# Shaping a minibinder for a bacterial DUF6883 protein

The starting design is an 83-residue, three-helix minibinder against a bacterial DUF6883 domain-containing protein. Its second helix lies across the target's helices and strands and supplies most of the interface, with further contacts from the first and third. All structures and binding outcomes here come from computation, not measurement.

Target sequence: MRLPHGDQAIVEMVKLQEYCLSPTHPRGRHKARVFAAVLGITADNAEILRDALLRAALAGDAILTSQDAFGQRYVIDFQMQGPRGTAIVRSAWIVRTGEHIPRLTSCYVR

Starting binder sequence: SEEAIIAERTRLLEPRIARAKAAVERKLEEMRAAGGPEMNTILELFLNLDQIEDNVKHGLGPHGPELLRQLDRLFRAVDRAAN

Computed backbone of the complex, before any changes:
């Protein structure tokens, strides 16, 4: 299925640069190492990942993983190219209760 | 108000969230020490933790018991994780 309102999806650069691509975050550094090694993506070129995430939100195949009092959560797995290679990225999204716009909550290289 | 509700549950759940973070990080260290290839498993645990934190910080309404159930499920998933 398509992510609801995927053309309006929000991907915060801070989430990417300070968590998913952060070499110093206690948990995020393990994601960041793989992004760098496999795709060549770091906090310094995070826009490559942000643009790919936005394309995935627009056109990717979204799977509803939960629906509860907090909203609807979706996963989109998508293939992308980076400077060092190609990989499948798993991205997690939420449409919060009372809102209509999906927001990225996390991502990592599968 | 919604801000007051969110602030109160955040304070009440903070110690349990901190324990969940520590448990996931310890599991990662155990898997690496054993030489296990289960990085995808630990990344799924990180994803679950991220979702729970988002619920705590941004979810409308009190929902404390549901958040505790989500944390309890995460702890069980950490315990079940294997090499």

Substitutions always refer to the binder. Each variant is built on and compared with the baseline, the best design up to that point.

## 1. Met39Ala

What happens when Met39Ala shortens a side chain in helix 2?

It is predicted to weaken binding and is not kept. Methionine rests against target His30, whereas alanine holds no lasting contact. Binder Leu28 and Phe46 also lose touch with His30, so the longer side chain may support the surrounding packing.

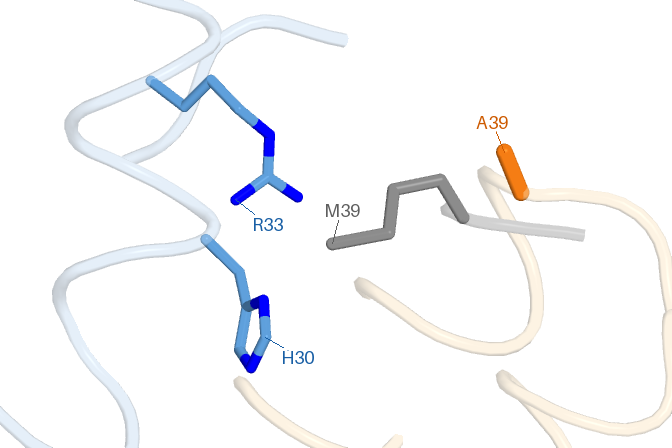
Met39Ala near target His30 and Arg33, with the old side chain gray, the new one orange and target residues blue. Dashes in these pictures mark polar contacts in a single prediction; some don't hold up in repeat predictions, and the text doesn't count them.

## 2. Met39Tyr/Asn40Trp/Gly59Phe

How does helix 2 respond to the aromatic rings of Met39Tyr/Asn40Trp/Gly59Phe?

The result is a large predicted loss, and the baseline stands. Before the change, Met39 lies against target His30, while binder Asn40 and Gly59 only graze target Arg110 and Phe70, respectively. The variant cannot be placed reliably on the target. Crowding is plausible, but no single ring can be blamed.

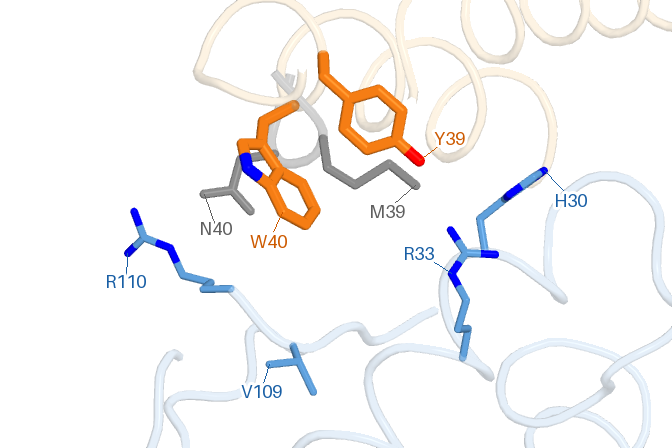
Asn40Trp and Met39Tyr overlaid on the earlier pose, with target His30, Arg33, Val109 and Arg110.

## 3. Leu67Phe

What does Leu67Phe, a larger hydrophobic residue in helix 3, do?

It is predicted to impair binding severely and is dropped. Leucine sits against target Phe70, but the variant has no dependable binding arrangement. A rigid ring may not fit the space that leucine occupies.

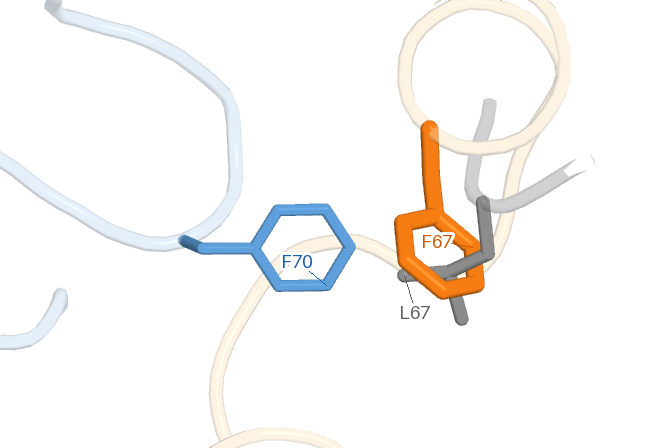
Leu67Phe overlaid on the earlier pose beside target Phe70.

## 4. Glu25Arg/Gln51Glu/His58Phe

How does Glu25Arg/Gln51Glu/His58Phe, spanning helices 1 and 2, fare?

It scores far below the baseline, which stays. Originally, Glu25 forms a salt bridge with target Arg27, Gln51 meets target Arg73 through packing and a backbone hydrogen bond, and His58 leans on target Arg96. The variant's placement is uncertain. Repulsion between the new arginine and Arg27 could contribute, though the three effects cannot be separated.

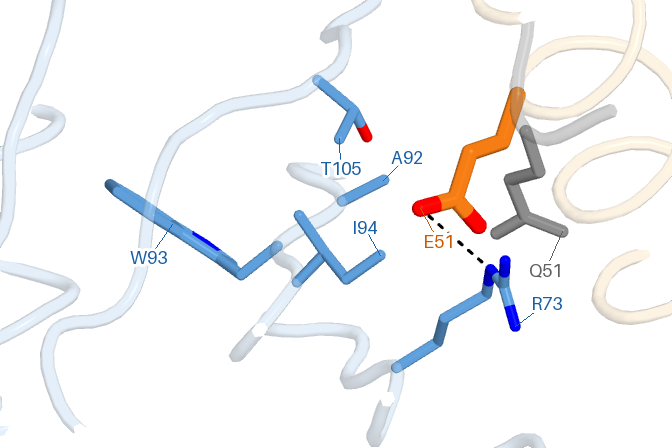
Gln51Glu with target Arg73, Ala92, Trp93, Ile94 and Thr105.

## 5. Glu25Leu

What if Glu25Leu alone removes a negative charge from helix 1?

A large predicted loss follows, so glutamate stays. Leucine cannot replace the salt bridge to target Arg27, and no convincing pose emerges. The starting arrangement appears to depend on this charge pair.

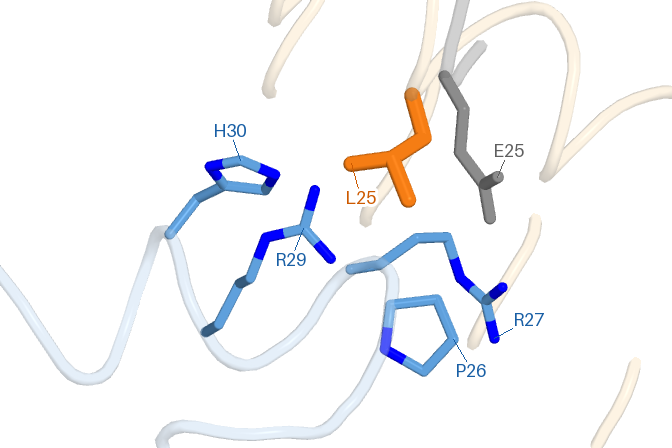
Glu25Leu overlaid on the earlier pose, with target Pro26, Arg27, Arg29 and His30.

## 6. Asp54Tyr

What comes of trading an acid for a ring in helix 2 with Asp54Tyr?

The trade is predicted to diminish binding sharply and is discarded. Aspartate forms salt bridges with target Arg73 and Arg96, while the variant finds no well-defined position. A small acid probably suits this basic patch better than a bulky, neutral ring.

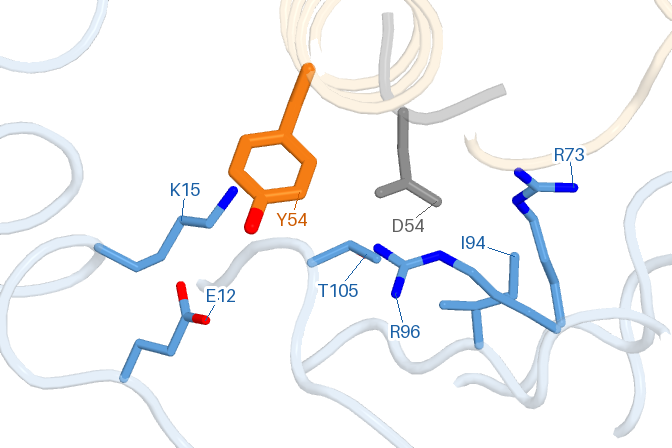
Asp54Tyr overlaid on the earlier pose, with target Glu12, Lys15, Arg73, Ile94, Arg96 and Thr105.

## 7. Arg16Ile/Glu44Asp/Gly59Phe

What is the effect of Arg16Ile/Glu44Asp/Gly59Phe across helices 1 and 2?

The combination is predicted to strengthen binding and becomes the baseline. Ile16 touches target Phe70, where arginine had no stable partner. Phe59 lies against target Phe70 and Arg96, replacing glycine's glancing contact. Asp44 keeps the salt bridge to target Arg90 and the hydrogen bond to target Tyr108, and adds packing against that tyrosine.

The pose also shifts: binder Arg9, Leu12 and Leu13 gather around Phe70, while binder Lys21 and Glu25 stop resting on target Arg27. Burying Phe70 is a plausible benefit, but this variant alone cannot assign credit.

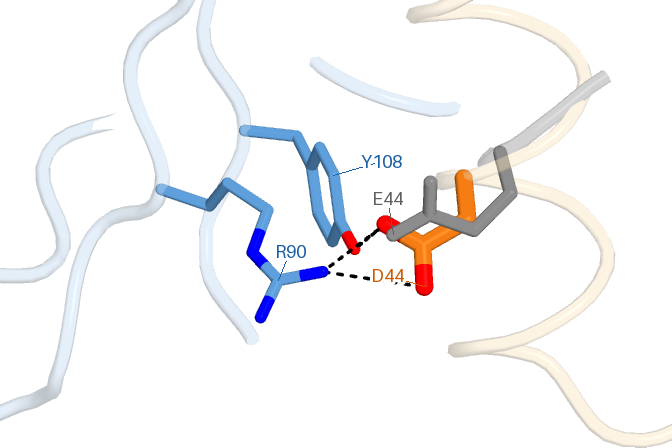
Glu44Asp with target Arg90 and Tyr108.

## 8. Ile16Arg

What happens when Ile16Arg restores the original residue in helix 1?

The reversal scores below the baseline, so isoleucine remains. Arginine loses the contact with target Phe70, as do binder Arg9, Leu12 and Leu13, although binder Glu25 pairs with target Arg27. This isolates a contribution from Ile16, probably as a hydrophobic anchor that holds helix 1 against Phe70.

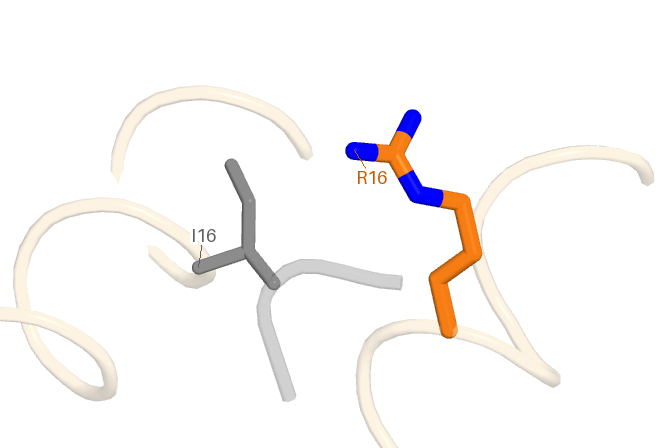
Ile16Arg with the old binder overlaid on the new pose and no target residue near enough to draw.

## 9. Met39Arg

How does Met39Arg, a long basic side chain in helix 2, compare?

It brings a predicted gain and is carried forward. In the current pose, methionine only brushes target Arg33. Arginine lies along target Val34 and hydrogen-bonds to the backbone of target Val109 and Arg110. Its reach and hydrogen-bond donors seem to outweigh any cost of approaching other arginines.

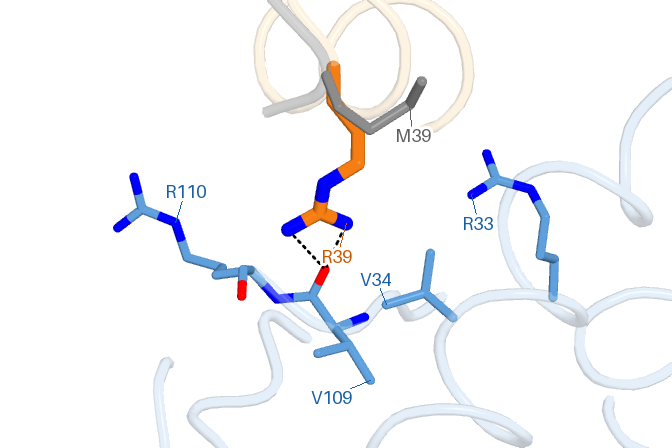
Met39Arg with target Arg33, Val34, Val109 and Arg110.

## 10. Glu14Arg

What does the charge reversal Glu14Arg do in helix 1?

It is predicted to impair binding and is left behind. Neither residue makes a persistent target contact. Elsewhere, binder Phe59 leaves target Arg96 and binder Asp79 meets target His30, but the contacts offer no clear explanation.

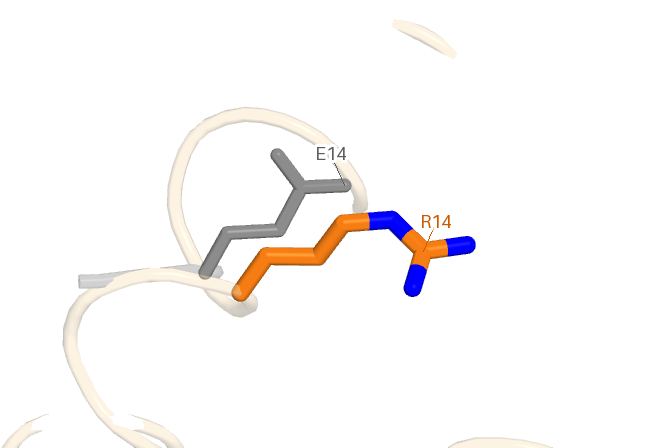
Glu14Arg, with no target residue close enough to show.

## 11. Phe46Met/Glu53Ala/His58Glu

What results from Phe46Met/Glu53Ala/His58Glu along helix 2?

The predicted loss is large, and the baseline holds. Met46 keeps phenylalanine's contact with target His30 but not with target Arg27, and Ala53 gives up a salt bridge to that arginine. Glu58 replaces histidine's hydrogen bond to target Arg96 with a salt bridge, yet sits near the like-charged target Glu99. Releasing Arg27 and adding repulsion may both matter, but neither is isolated.

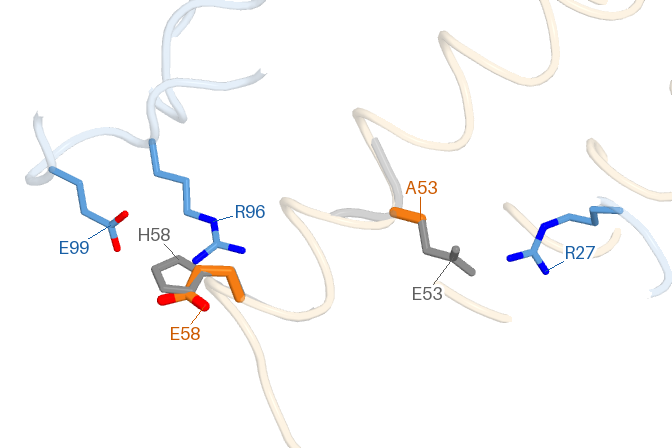
His58Glu and Glu53Ala with target Arg27, Arg96 and Glu99.

## 12. Asn55Thr

How does Asn55Thr, an exchange of small polar residues in helix 2, turn out?

It is predicted to improve binding and joins the baseline. Both residues touch target Phe70 and hydrogen-bond to target Arg73, while binder Arg39 loses its bond to the target Val109 backbone. Threonine's methyl group might suit the hydrophobic surroundings, but the contacts do not account for the gain.

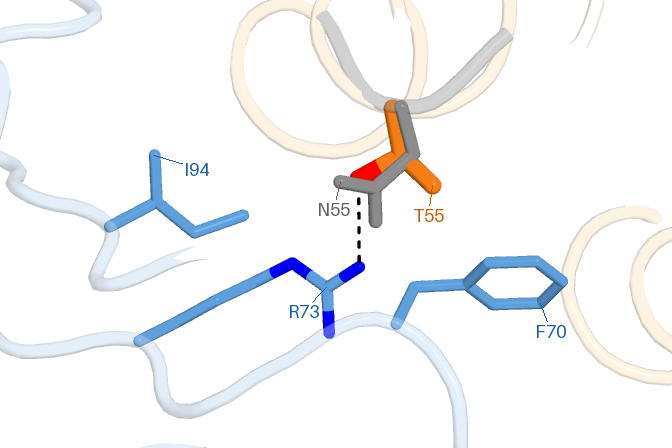
Asn55Thr with target Phe70, Arg73 and Ile94.

## 13. Asp54Lys

What follows when Asp54Lys reverses a charge in helix 2?

The variant scores below the baseline and is set aside. Lysine still touches target Thr105, but forfeits aspartate's salt bridge to target Arg96 and approaches the positive target Lys15. Binder His58 also loses its hydrogen bond to Arg96. Together with Asp54Tyr, this suggests a preference for negative charge here.

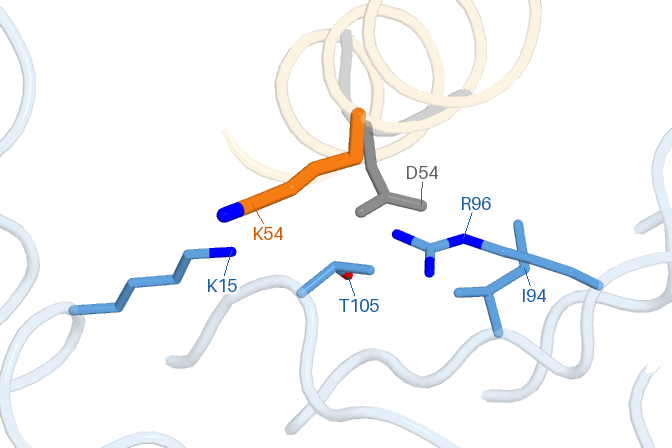
Asp54Lys with target Lys15, Ile94, Arg96 and Thr105.

## 14. Asp44Glu

What if Asp44Glu returns the longer acid to helix 2?

Predicted binding is essentially unchanged, and aspartate stays. Glutamate preserves the salt bridge to target Arg90 and the hydrogen bond to target Tyr108, losing only the packing against that tyrosine. The shared carboxylate seems to serve at either length.

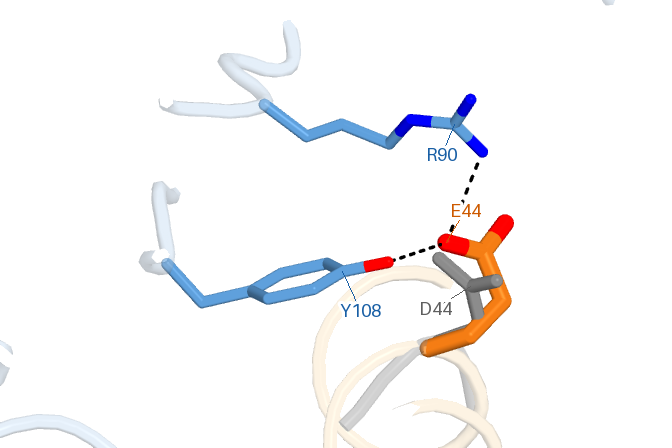
Asp44Glu with target Arg90 and Tyr108.

## 15. Gln51Val

How does the nonpolar substitution Gln51Val fare in the middle of helix 2?

It scores about level with the baseline and is not adopted. Glutamine touches target Arg73, Ala92 and Thr105, and hydrogen-bonds to Thr105 and the target Trp93 backbone. Valine retains only the Arg73 contact, while binder Asp54 gains a salt bridge to target Lys15. That pairing may compensate, or glutamine's hydrogen bonds may offer little advantage over bonds to water.

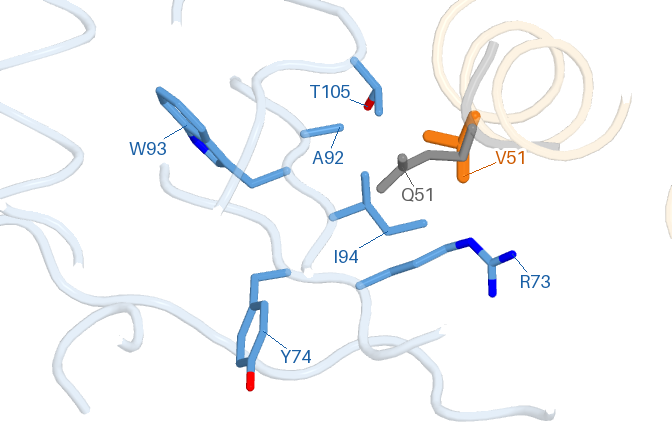
Gln51Val with target Arg73, Tyr74, Ala92, Trp93, Ile94 and Thr105.

## 16. Leu47Arg/His58Tyr/Asp72Glu

What does Leu47Arg/His58Tyr/Asp72Glu do across helices 2 and 3?

There is no appreciable predicted change, so the baseline remains. Leu47 nestles among target Arg90, Ala92, Ser106, Cys107 and Tyr108. Arginine instead touches target Val75, Ala92 and Tyr108 and hydrogen-bonds to the tyrosine, but brings positive charge near Arg90. Tyr58 hydrogen-bonds to target Glu99 in place of Arg96, and neither acid at binder position 72 engages the target. Binder Asp50 also loses its salt bridge to target Lys31, so gains and losses may cancel.

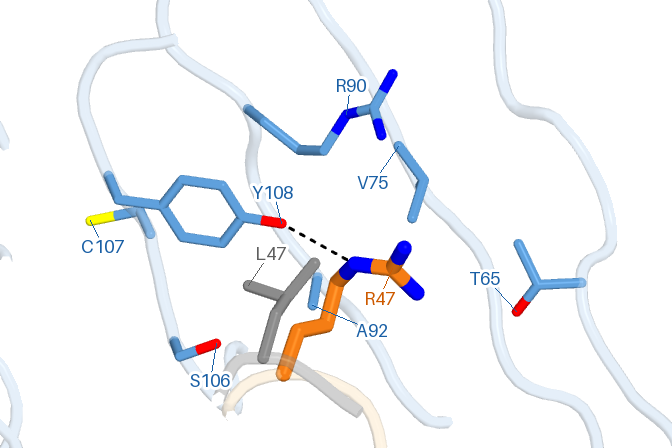
Leu47Arg with target Thr65, Val75, Arg90, Ala92, Ser106, Cys107 and Tyr108.

## 17. His58Tyr

How does His58Tyr in helix 2 behave on its own?

Predicted binding stays about the same, and histidine is retained. Both rings rest against target Arg96, while the hydrogen bond moves from that arginine to target Glu99. Either polar ring appears to suit the site.

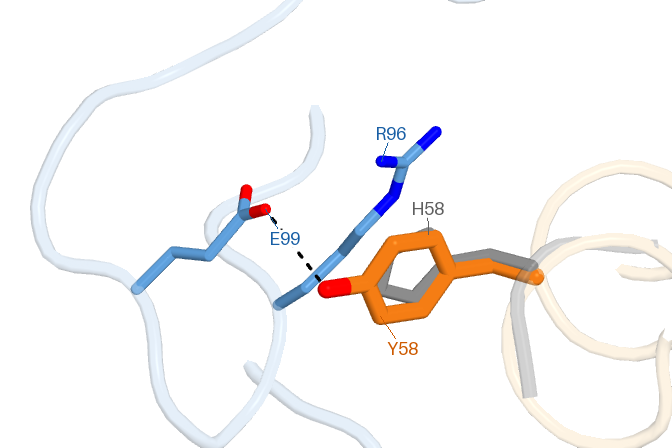
His58Tyr with target Arg96 and Glu99.

## The final design and what the target favors

The best design is variant 12, which carries Arg16Ile/Met39Arg/Glu44Asp/Asn55Thr/Gly59Phe. It scores far above the start, and its interface is predicted with confidence.

Final binder sequence: SEEAIIAERTRLLEPIIARAKAAVERKLEEMRAAGGPERNTILDLFLNLDQIEDTVKHFLGPHGPELLRQLDRLFRAVDRAAN

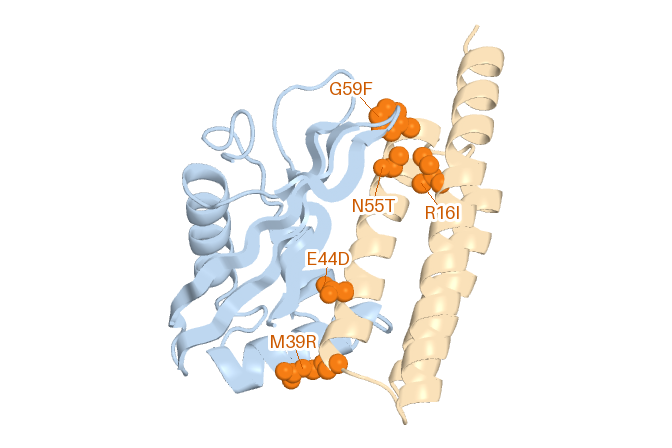
The final complex, with the target pale blue, the binder pale orange and side chains that differ from the start as orange spheres.

The predictions favor a largely hydrophobic cradle for target Phe70, formed by binder Ile16 with Arg9, Leu12, Leu13, Thr55 and Phe59. Of these, Ile16 and Thr55 are supported by single substitutions. Binder position 39 does best with arginine, which reaches target Val34, while binder Leu43, Phe46 and Leu47 supply nonpolar packing along helix 2.

The modelled interface also sets acids against the target's basic residues: binder Asp44 meets Arg90, Asp50 meets Lys31, Glu53 meets Arg27, Asp54 meets Arg96 and Asp79 meets Arg29. The binder tolerates either acid at 44, glutamine or valine at 51, and histidine or tyrosine at 58.

The predictions disfavor tyrosine or lysine at binder position 54, arginine at 14 or 16, and the combination Phe46Met/Glu53Ala/His58Glu. In the starting pose, they also argue against alanine at 39, phenylalanine at 67 and removing the acid at 25.